# Designing an antibody Fv against a Pectinatus deoxyadenosine/deoxycytidine kinase

The target is deoxyadenosine/deoxycytidine kinase from Pectinatus, possibly a single domain of it: MIITVVGICASGKSTLVKGLRNFGYDAHNIAQEHSCVQKLWQKNQPDLLILLDAQLVSVQKRRRPSWTQERIDIQHERLLNARENCNLYIQTDTLSIDQVLTKAIDYIKNYHIIAAN

The starting Fv, with VH and VL each numbered sequentially, is: VH: EVQLVESGGGLVQPGGSLRLSCVASGLDVSEGVMSWVRQAPGKGLEWVSAIRSDHGRTYYSDSVKGRFTISRDSSMNTLYLQMDSLRVEDTAVYFCARRRPPTVPNWPENPNALAYWGQGTLVTVSS VL: QSVVTQPPSVSAAPGQKVTISCSGGSFNIGGNSVSWYQQLPGTAPKLLIYDDSKRPSGIPDRFSGSKSGTSATLDITGLQTGDEADYYCGTPLLNRFTTVFGGGTKLTVL

A model of the two together, with the target as the first chain:
């Protein structure tokens, strides 16, 4: 099972991928937020697509203190196809690293129950 | 302006086959999730099938799985529903529907709602 | 059961308020967003509410939606005779690409 993680800068993509890999999952980060190719995330033919997001205040606090909403909107434009097609969308603003990982793992574990239907 | 126009409905005997078409304008059938929803006479809405934009993965309700096949033709901008082994209980108006596409700045909204609907095509399965 | 249930009918006089409920479980309404659809007699369904409480452009604010736990509601205030229709809630399963509809509620304006 191939898991692809995409999201805006400072949304925690690399941290989630590392956590998923430590748990034994085949997880990958793809830089969809930097690409004008809307379907770049499909490159590795993922079984699951996870999209991470954050609001401006969180992005500024985490890594991008000089960003405005325009920078986030540009990255959201690049992520529109992924937004429509993601299996799981997580707004990370009020979540810890461990909470984001737990949400992803709980979803993945239940995926076989959903897919059996 | 988005339009979805269904066709191909009609009268068919049990065990027969029928192919429904949904021609789209104002949107690209290959770029989003397209769905078929049916409504038996005097009954409620029943989701039938969906096709995703990525690699064309398909989903079917248990009531039609193995008998119905959803597909699309990007060159004709058309969604299809091939219905085989038809039963009397498949009698319904069949609607083509499209998910609400995500936009900026409305980014956080969940794109699950069916925003665009055709007028429907009637399928009658009767001896 | 993954069935999402609605009352089969509701009625009220013009100008009054009605509330239509939509009840499900943790794997449908509880875990996902809810949409509401209006179907006027002889017509295709029309999206009224998406993402639990949001209105598409052109839907008047006398239509409102909310969700709490595994239950959702559609409120219609200032009831008009033209609101006489069938109303459906819809929500995906955890698969996000399938949809479960409620059984529908017939609204009669007396």
């Amino acid at each position: 099972m191939i898991i692809t993680v995409v999201g805006i800068c400072a949304s925690g993509k690399s941290t989630l991928v590392k956590g998923l890999r430590n748990f034994g999952y085949d997880a990958h980060n793809i830089a969809q937020e930097h690409s004008c190719v809307q379907k770049l995330w499909q490159k590795n033919q993922p079984d699951l697509l996870i999209l991470l997001d954050a609001q401006l205040v969180s992005v500024q606090k985490r890594r991008r203190p000089s960003w405005t909403q325009e920078r986030i909107d540009i990255q959201h434009e690049r992520l529109l196809n992924a937004r429509e097609n993601c299996n799981l969308y997580i707004q990370t603003d009020t979540l810890s690293i461990d909470q984001v990982l737990t949400k992803a793992i709980d979803y993945i574990k239940n995926y076989h129950i959903i897919a059996a239907n | 302006e988005v339009q979805l126009v269904e066709s191909g409905g009609g009268l068919v005997q049990p065990g027969g086959s029928l192919r429904l078409s949904c021609v789209a304008s104002g949107l690209d059938v290959s770029e989003g999730v397209m769905s078929w929803v049916r409504q038996a006479p005097g009954k409620g809405l029943e989701w039938v099938s969906a096709i995703r934009s990525d690699h064309g993965r398909t989903y079917y309700s248990d009531s039609v799985k193995g008998r119905f096949t959803i597909s699309r033709d990007s060159s004709m901008n058309t969604l299809y529903l091939q219905m085989d082994s038809l039963r009397v209980e498949d009698t319904a108006v069949y609607f083509c529907a499209r998910r609400r596409p995500p936009t900026v700045p409305n980014w956080p909204e969940n794109p699950n709602a069916l925003a665009y609907w055709g007028q429907g095509t009637l399928v009658t399965v009767s001896s | 059961q993954s069935v999402v249930t609605q009352p089969p009918s509701v009625s009220a006089a013009p100008g009054q308020k009605v509330t239509i409920s939509c009840s499900g479980g943790s794997f449908n309404i509880g875990g996902n967003s809810v949409s509401w659809y209006q179907q006027l007699p002889g017509t295709a369904p029309k999206l009224l509410i998406y993402d639990d409480s949001k209105r598409p452009s052109g839907i008047p604010d006398r239509f409102s939606g909310s969700k709490s736990g595994t239950s959702a509601t559609l409120d219609i205030t200032g009831l008009q005779t033209g609101d006489e229709a069938d109303y459906y809630c819809g929500t995906p399963l955890l698969n996000r690409f399938t949809t479960v509809f409620g059984g529908g509620t017939k609204l009669t304006v007396l």

Every structure and binding effect described here comes from computation, with nothing measured.

## 1. VH V104A

Is VH V104A likely to be harmful to binding? Yes, it is predicted to be worse than the starting design.

V104, in CDR-H3, rests against the target's helical residues D73, H76, E77 and L80. With alanine there, the model cannot place the Fv reliably, so we have no new contacts to inspect. Alanine lacks valine's branching methyl groups and presumably covers too little of this surface. The starting design remains the running best.

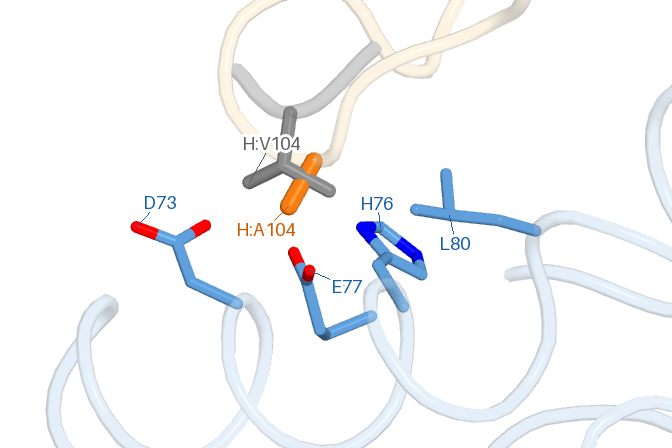
VH V104A beside target D73, H76, E77 and L80, with the old side chain in gray, the new one in orange and the target's residues in blue. The close-ups each come from a single predicted structure, whose polar contacts are dashed; the description keeps to bonds found in a majority of the models.

## 2. VL F97Y

Is binding better after VL F97Y, or not? It is not; the prediction is worse.

F97, in CDR-L3, lies against the target's N85. Tyrosine adds only a hydroxyl, yet the variant has no dependable docked structure. Perhaps the hydroxyl lacks room or a hydrogen-bond partner, but there are no contacts to check that against. Phenylalanine stays.

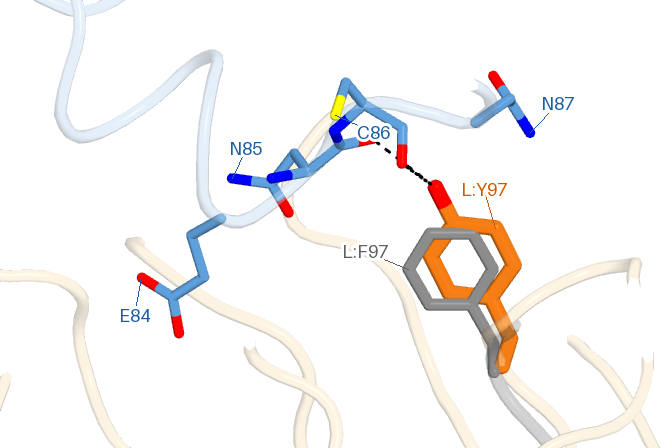
VL F97Y with target E84, N85, C86 and N87.

## 3. VH G32S

Is VH G32S harmful or helpful? Helpful, according to the prediction.

In CDR-H1, glycine and serine alike only graze the target's E84. The gains appear elsewhere: the backbone of VH S53 forms a hydrogen bond with the target's K39, and VL F27 settles against the target's N110. Serine is less flexible than glycine, so it may steady the loop and adjust how the whole Fv sits. This variant becomes the running best.

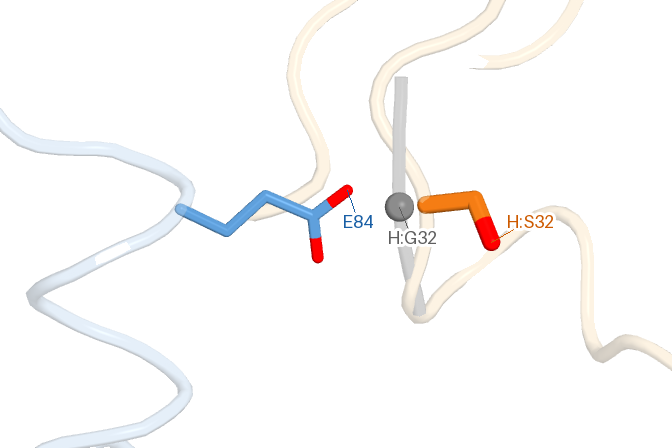
VH G32S near target E84.

## 4. VH W107E

What does VH W107E do to the binder's affinity for the target? It sharply lowers the predicted affinity.

W107, in CDR-H3, sits between the target's strand residues L51 and D53 and its helical H76, L79, L80 and R83. It hydrogen-bonds to D53 and H76, and through its backbone to R83. With glutamate, no trustworthy complex emerges. The likely trouble is that a large ring gives way to a negative charge, placed among leucines and close to the target's acidic D53. The mutation is dropped.

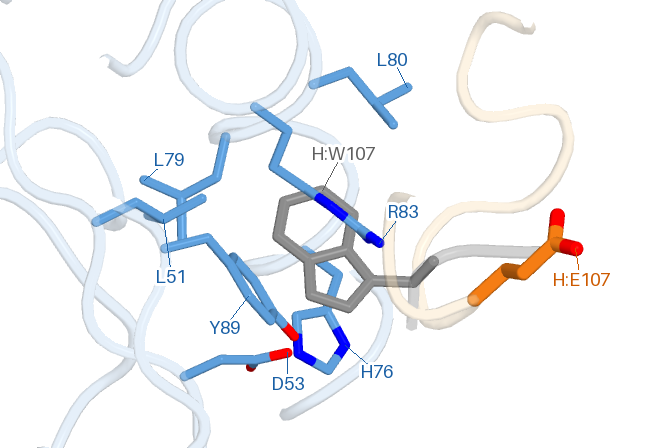
VH W107E among target L51, D53, H76, L79, L80, R83 and Y89.

## 5. VH R52K

Is VH R52K likely to be harmful to binding? No, it is predicted to be neutral.

In the running best, this CDR-H2 arginine only brushes the target's W41, D47, N85 and N87. Lysine keeps the positive charge, leans on N85 and hydrogen-bonds to its backbone. Those closer contacts bring no computed advantage, so a tidier-looking interaction need not mean a better design. Arginine stays.

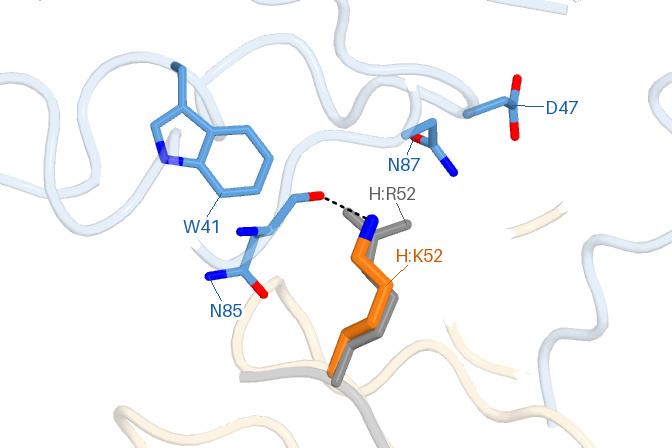
VH R52K with target W41, D47, N85 and N87.

## 6. VH P111Y

Is binding better after VH P111Y, or not? No, it is expected to be worse.

P111, in CDR-H3, presses against the target's R83, and so does the tyrosine. The contacts therefore do not explain the decline. Proline's ring also restricts the backbone, and losing that restraint could loosen a long loop. The running best is unchanged.

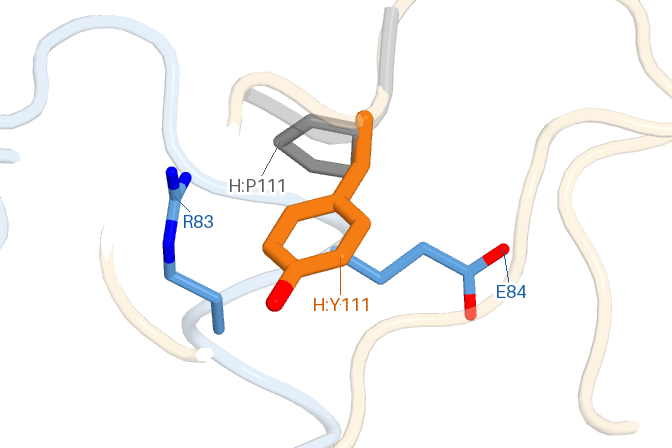
VH P111Y beside target R83 and E84.

## 7. VH P111A

Is VH P111A harmful or helpful? Harmful, and by a wide margin in the prediction.

Alanine scarcely reaches the target's R83, against which proline packs. Both replacements at this position give up proline's rigidity, which may be their shared cost. Tyrosine at least supplies bulk, which could be why it suffers less. Proline stays.

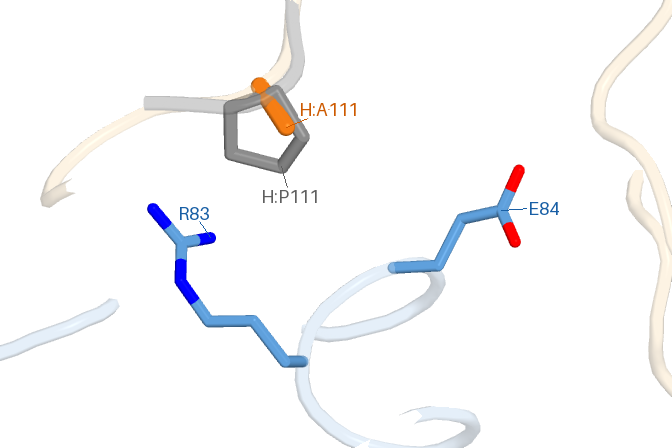
VH P111A beside target R83 and E84.

## 8. VH P102W

What does VH P102W do to the binder's affinity for the target? It lowers it, by the model's estimate.

P102, in CDR-H3, fits against the target's L80, R83 and E84. Tryptophan keeps L80 and R83 but loses E84. The salt bridge from VH R98 to E84 also disappears, as do the backbone hydrogen bonds from VH S53 to the target's K39 and from VH W107 to R83. A bulky ring in place of a compact, rigid one seems to unsettle its neighbours. The mutation is set aside.

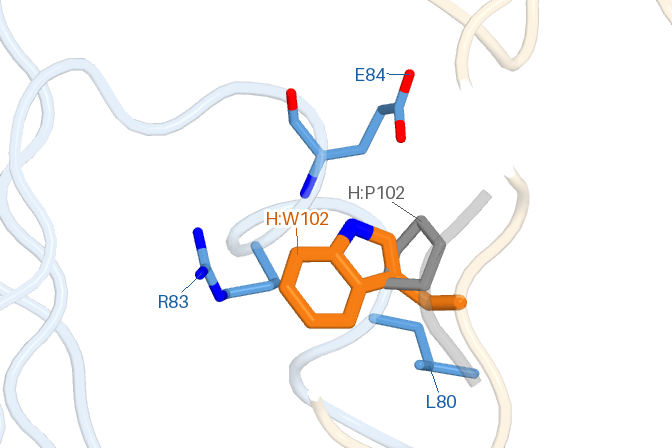
VH P102W against target L80, R83 and E84.

## 9. VH W107F

Is VH W107F likely to be harmful to binding? No, it is predicted to be strongly beneficial.

Phenylalanine keeps tryptophan's packing against the target's L51, D53, H76, L79, L80 and R83, along with the backbone hydrogen bond to R83. It gives up the side-chain hydrogen bonds to D53 and H76 and gains contact with the target's Y89.

Buried polar groups must shed water, so their hydrogen bonds do not always pay for themselves. Here a smaller, wholly nonpolar ring appears to suit the leucine-lined pocket better. This variant, carrying VH G32S and W107F, becomes the running best.

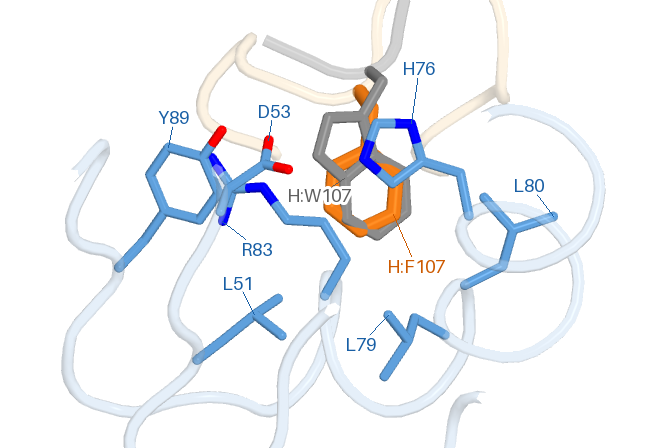
VH W107F among target L51, D53, H76, L79, L80, R83 and Y89.

## 10. VH F107H

Is binding better after VH F107H, or not? No, it is computed to be far worse.

Phenylalanine fills the pocket bounded by the target's L51, L79, L80 and Y89, whereas the histidine variant cannot be positioned with any certainty. Histidine is aromatic too, but smaller and much more polar. Taken with glutamate and tryptophan, this suggests that the pocket wants a substantial hydrophobic surface, which an aromatic ring alone does not guarantee. Phenylalanine stays.

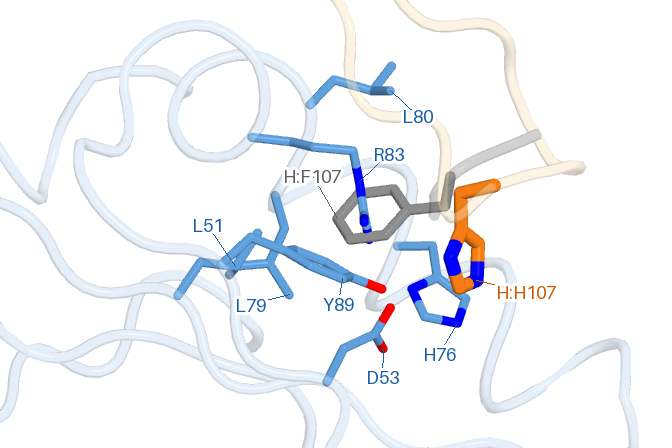
VH F107H among target L51, D53, H76, L79, L80, R83 and Y89.

## 11. VH R52K alongside F107

Is VH R52K harmful or helpful, now that the running best carries VH F107? Neither, the prediction says.

Here arginine already hydrogen-bonds to the backbone of the target's N85. Lysine keeps that bond and adds packing against N85. Elsewhere, the backbone of VH V33 gains a hydrogen bond to the target's E84, while VH P111 loses its packing against the target's R83. Either long, basic side chain seems adequate, and arginine is retained.

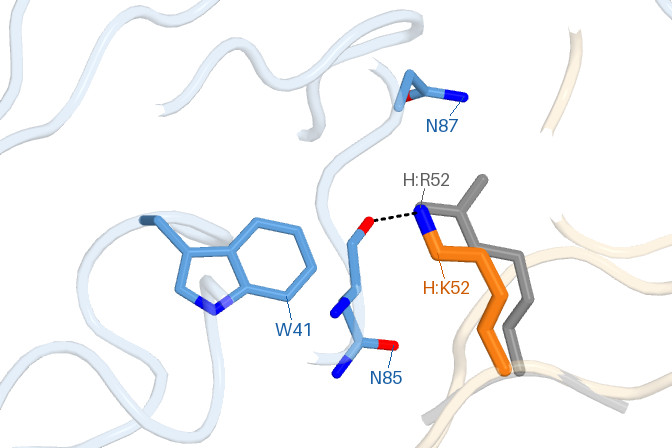
VH R52K with target W41, N85 and N87.

## 12. VH R98K

What does VH R98K do to the binder's affinity for the target? Nothing meaningful; the predicted affinity holds steady.

R98, at the base of CDR-H3, forms a salt bridge with the target's E84, and lysine preserves it. Neighbouring VH R99 also gains a hydrogen bond to the backbone of E84. The positive charge probably matters more than which side chain delivers it, though no uncharged variant tests this. The running best keeps arginine.

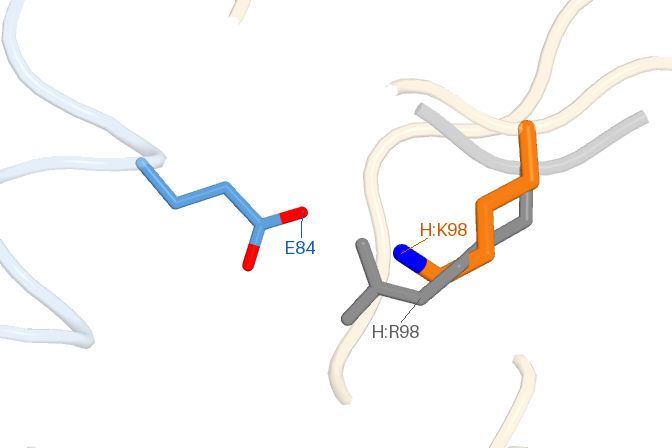
VH R98K facing target E84.

## 13. VH P108S

Is VH P108S likely to be harmful to binding? No, the prediction calls it beneficial.

P108, in CDR-H3, lies against the target's strand residues Y89 and Q91 and makes a backbone hydrogen bond to the target's R83. Serine keeps that bond and the Y89 contact but loses Q91, and VH P111 no longer packs against R83.

These contacts do not explain the gain. One possibility is that a freer backbone lets the adjacent VH F107 sit more comfortably. The result also suggests that P111 matters for more than its contact with R83. P108S joins the running best.

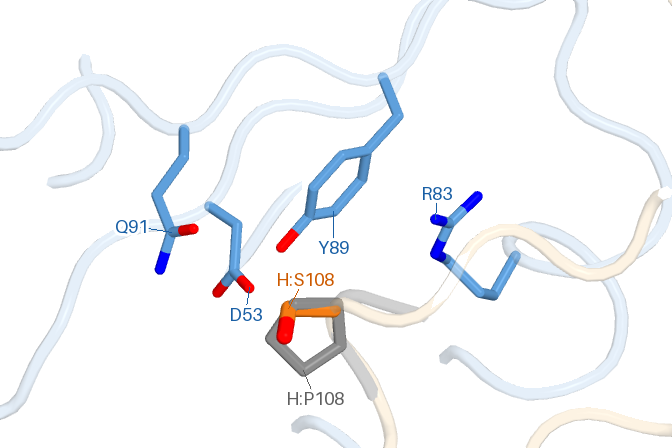
VH P108S with target D53, R83, Y89 and Q91.

## 14. VL L94G

Is binding better after VL L94G, or not? Not better; it is predicted to be about the same.

L94, in CDR-L3, covers the target's helical Y107, N110 and I114, and its backbone hydrogen-bonds to that tyrosine. Glycine leaves only a faint contact with I114, and VL R96 ends up near the like-charged target R83. Both changes look unfavorable, so the contacts do not account for the even outcome. This patch may simply contribute little. Leucine stays.

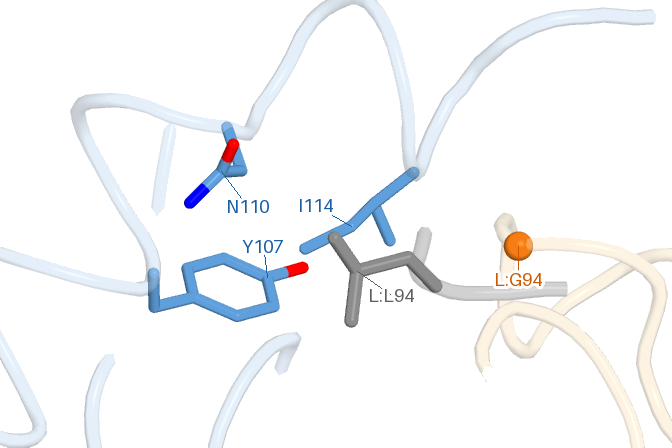
VL L94G beside target Y107, N110 and I114.

## 15. VH R57K

Is VH R57K harmful or helpful? Neither, as far as the model can tell.

R57, in CDR-H2, makes a salt bridge with the target's D47 and a hydrogen bond to the backbone of the target's P46, both in a loop. Lysine is only marginally in contact with either. If these interactions are exposed to water, which competes for polar groups, they may be worth little. The mutation is not carried forward.

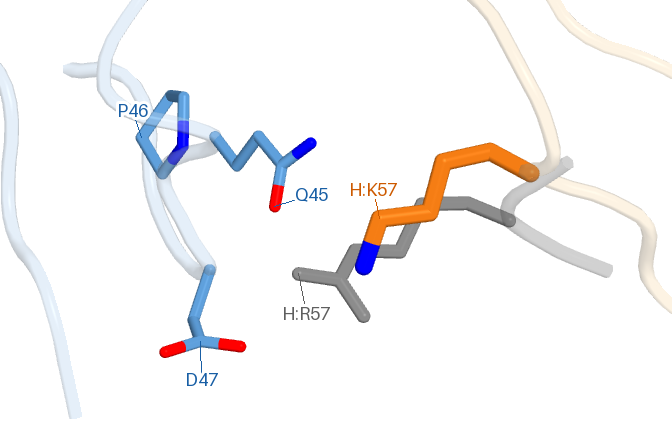
VH R57K near target Q45, P46 and D47.

## What the target wants from a binder

The best design overall carries VH G32S, W107F and P108S. It is predicted to bind far better than the start, with a confidently modelled interface.

Its sequence is: VH: EVQLVESGGGLVQPGGSLRLSCVASGLDVSESVMSWVRQAPGKGLEWVSAIRSDHGRTYYSDSVKGRFTISRDSSMNTLYLQMDSLRVEDTAVYFCARRRPPTVPNFSENPNALAYWGQGTLVTVSS VL: QSVVTQPPSVSAAPGQKVTISCSGGSFNIGGNSVSWYQQLPGTAPKLLIYDDSKRPSGIPDRFSGSKSGTSATLDITGLQTGDEADYYCGTPLLNRFTTVFGGGTKLTVL

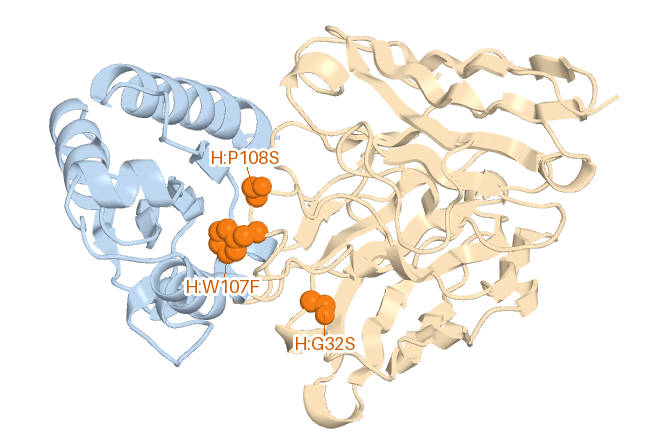
The whole final complex, with the target in pale blue, the binder in pale orange and the side chains that differ from the start as orange spheres.

The predictions favor an interface carried by CDR-H3. Above all, they favor a nonpolar ring at VH 107, phenylalanine over tryptophan, between the target's L51 and Y89 and its L79 and L80. Along the helix that bears those last two leucines, they prefer valine to alanine at VH 104 and compact proline at VH 102. Proline is also preferred at VH 111, but serine does better at VH 108, so rigidity must be judged position by position. Beyond this loop, they favor serine at VH 32 and phenylalanine at VL 97, against the target's N85.

Other positions look more tolerant. Arginine and lysine serve about equally at VH 52, 57 and 98, and VL 94 can lose its side chain with little computed effect. What the predictions discourage is a charged or small polar residue at VH 107, less bulk at VH 104, a large ring at VH 102, replacement of VH P111, and an added hydroxyl at VL 97.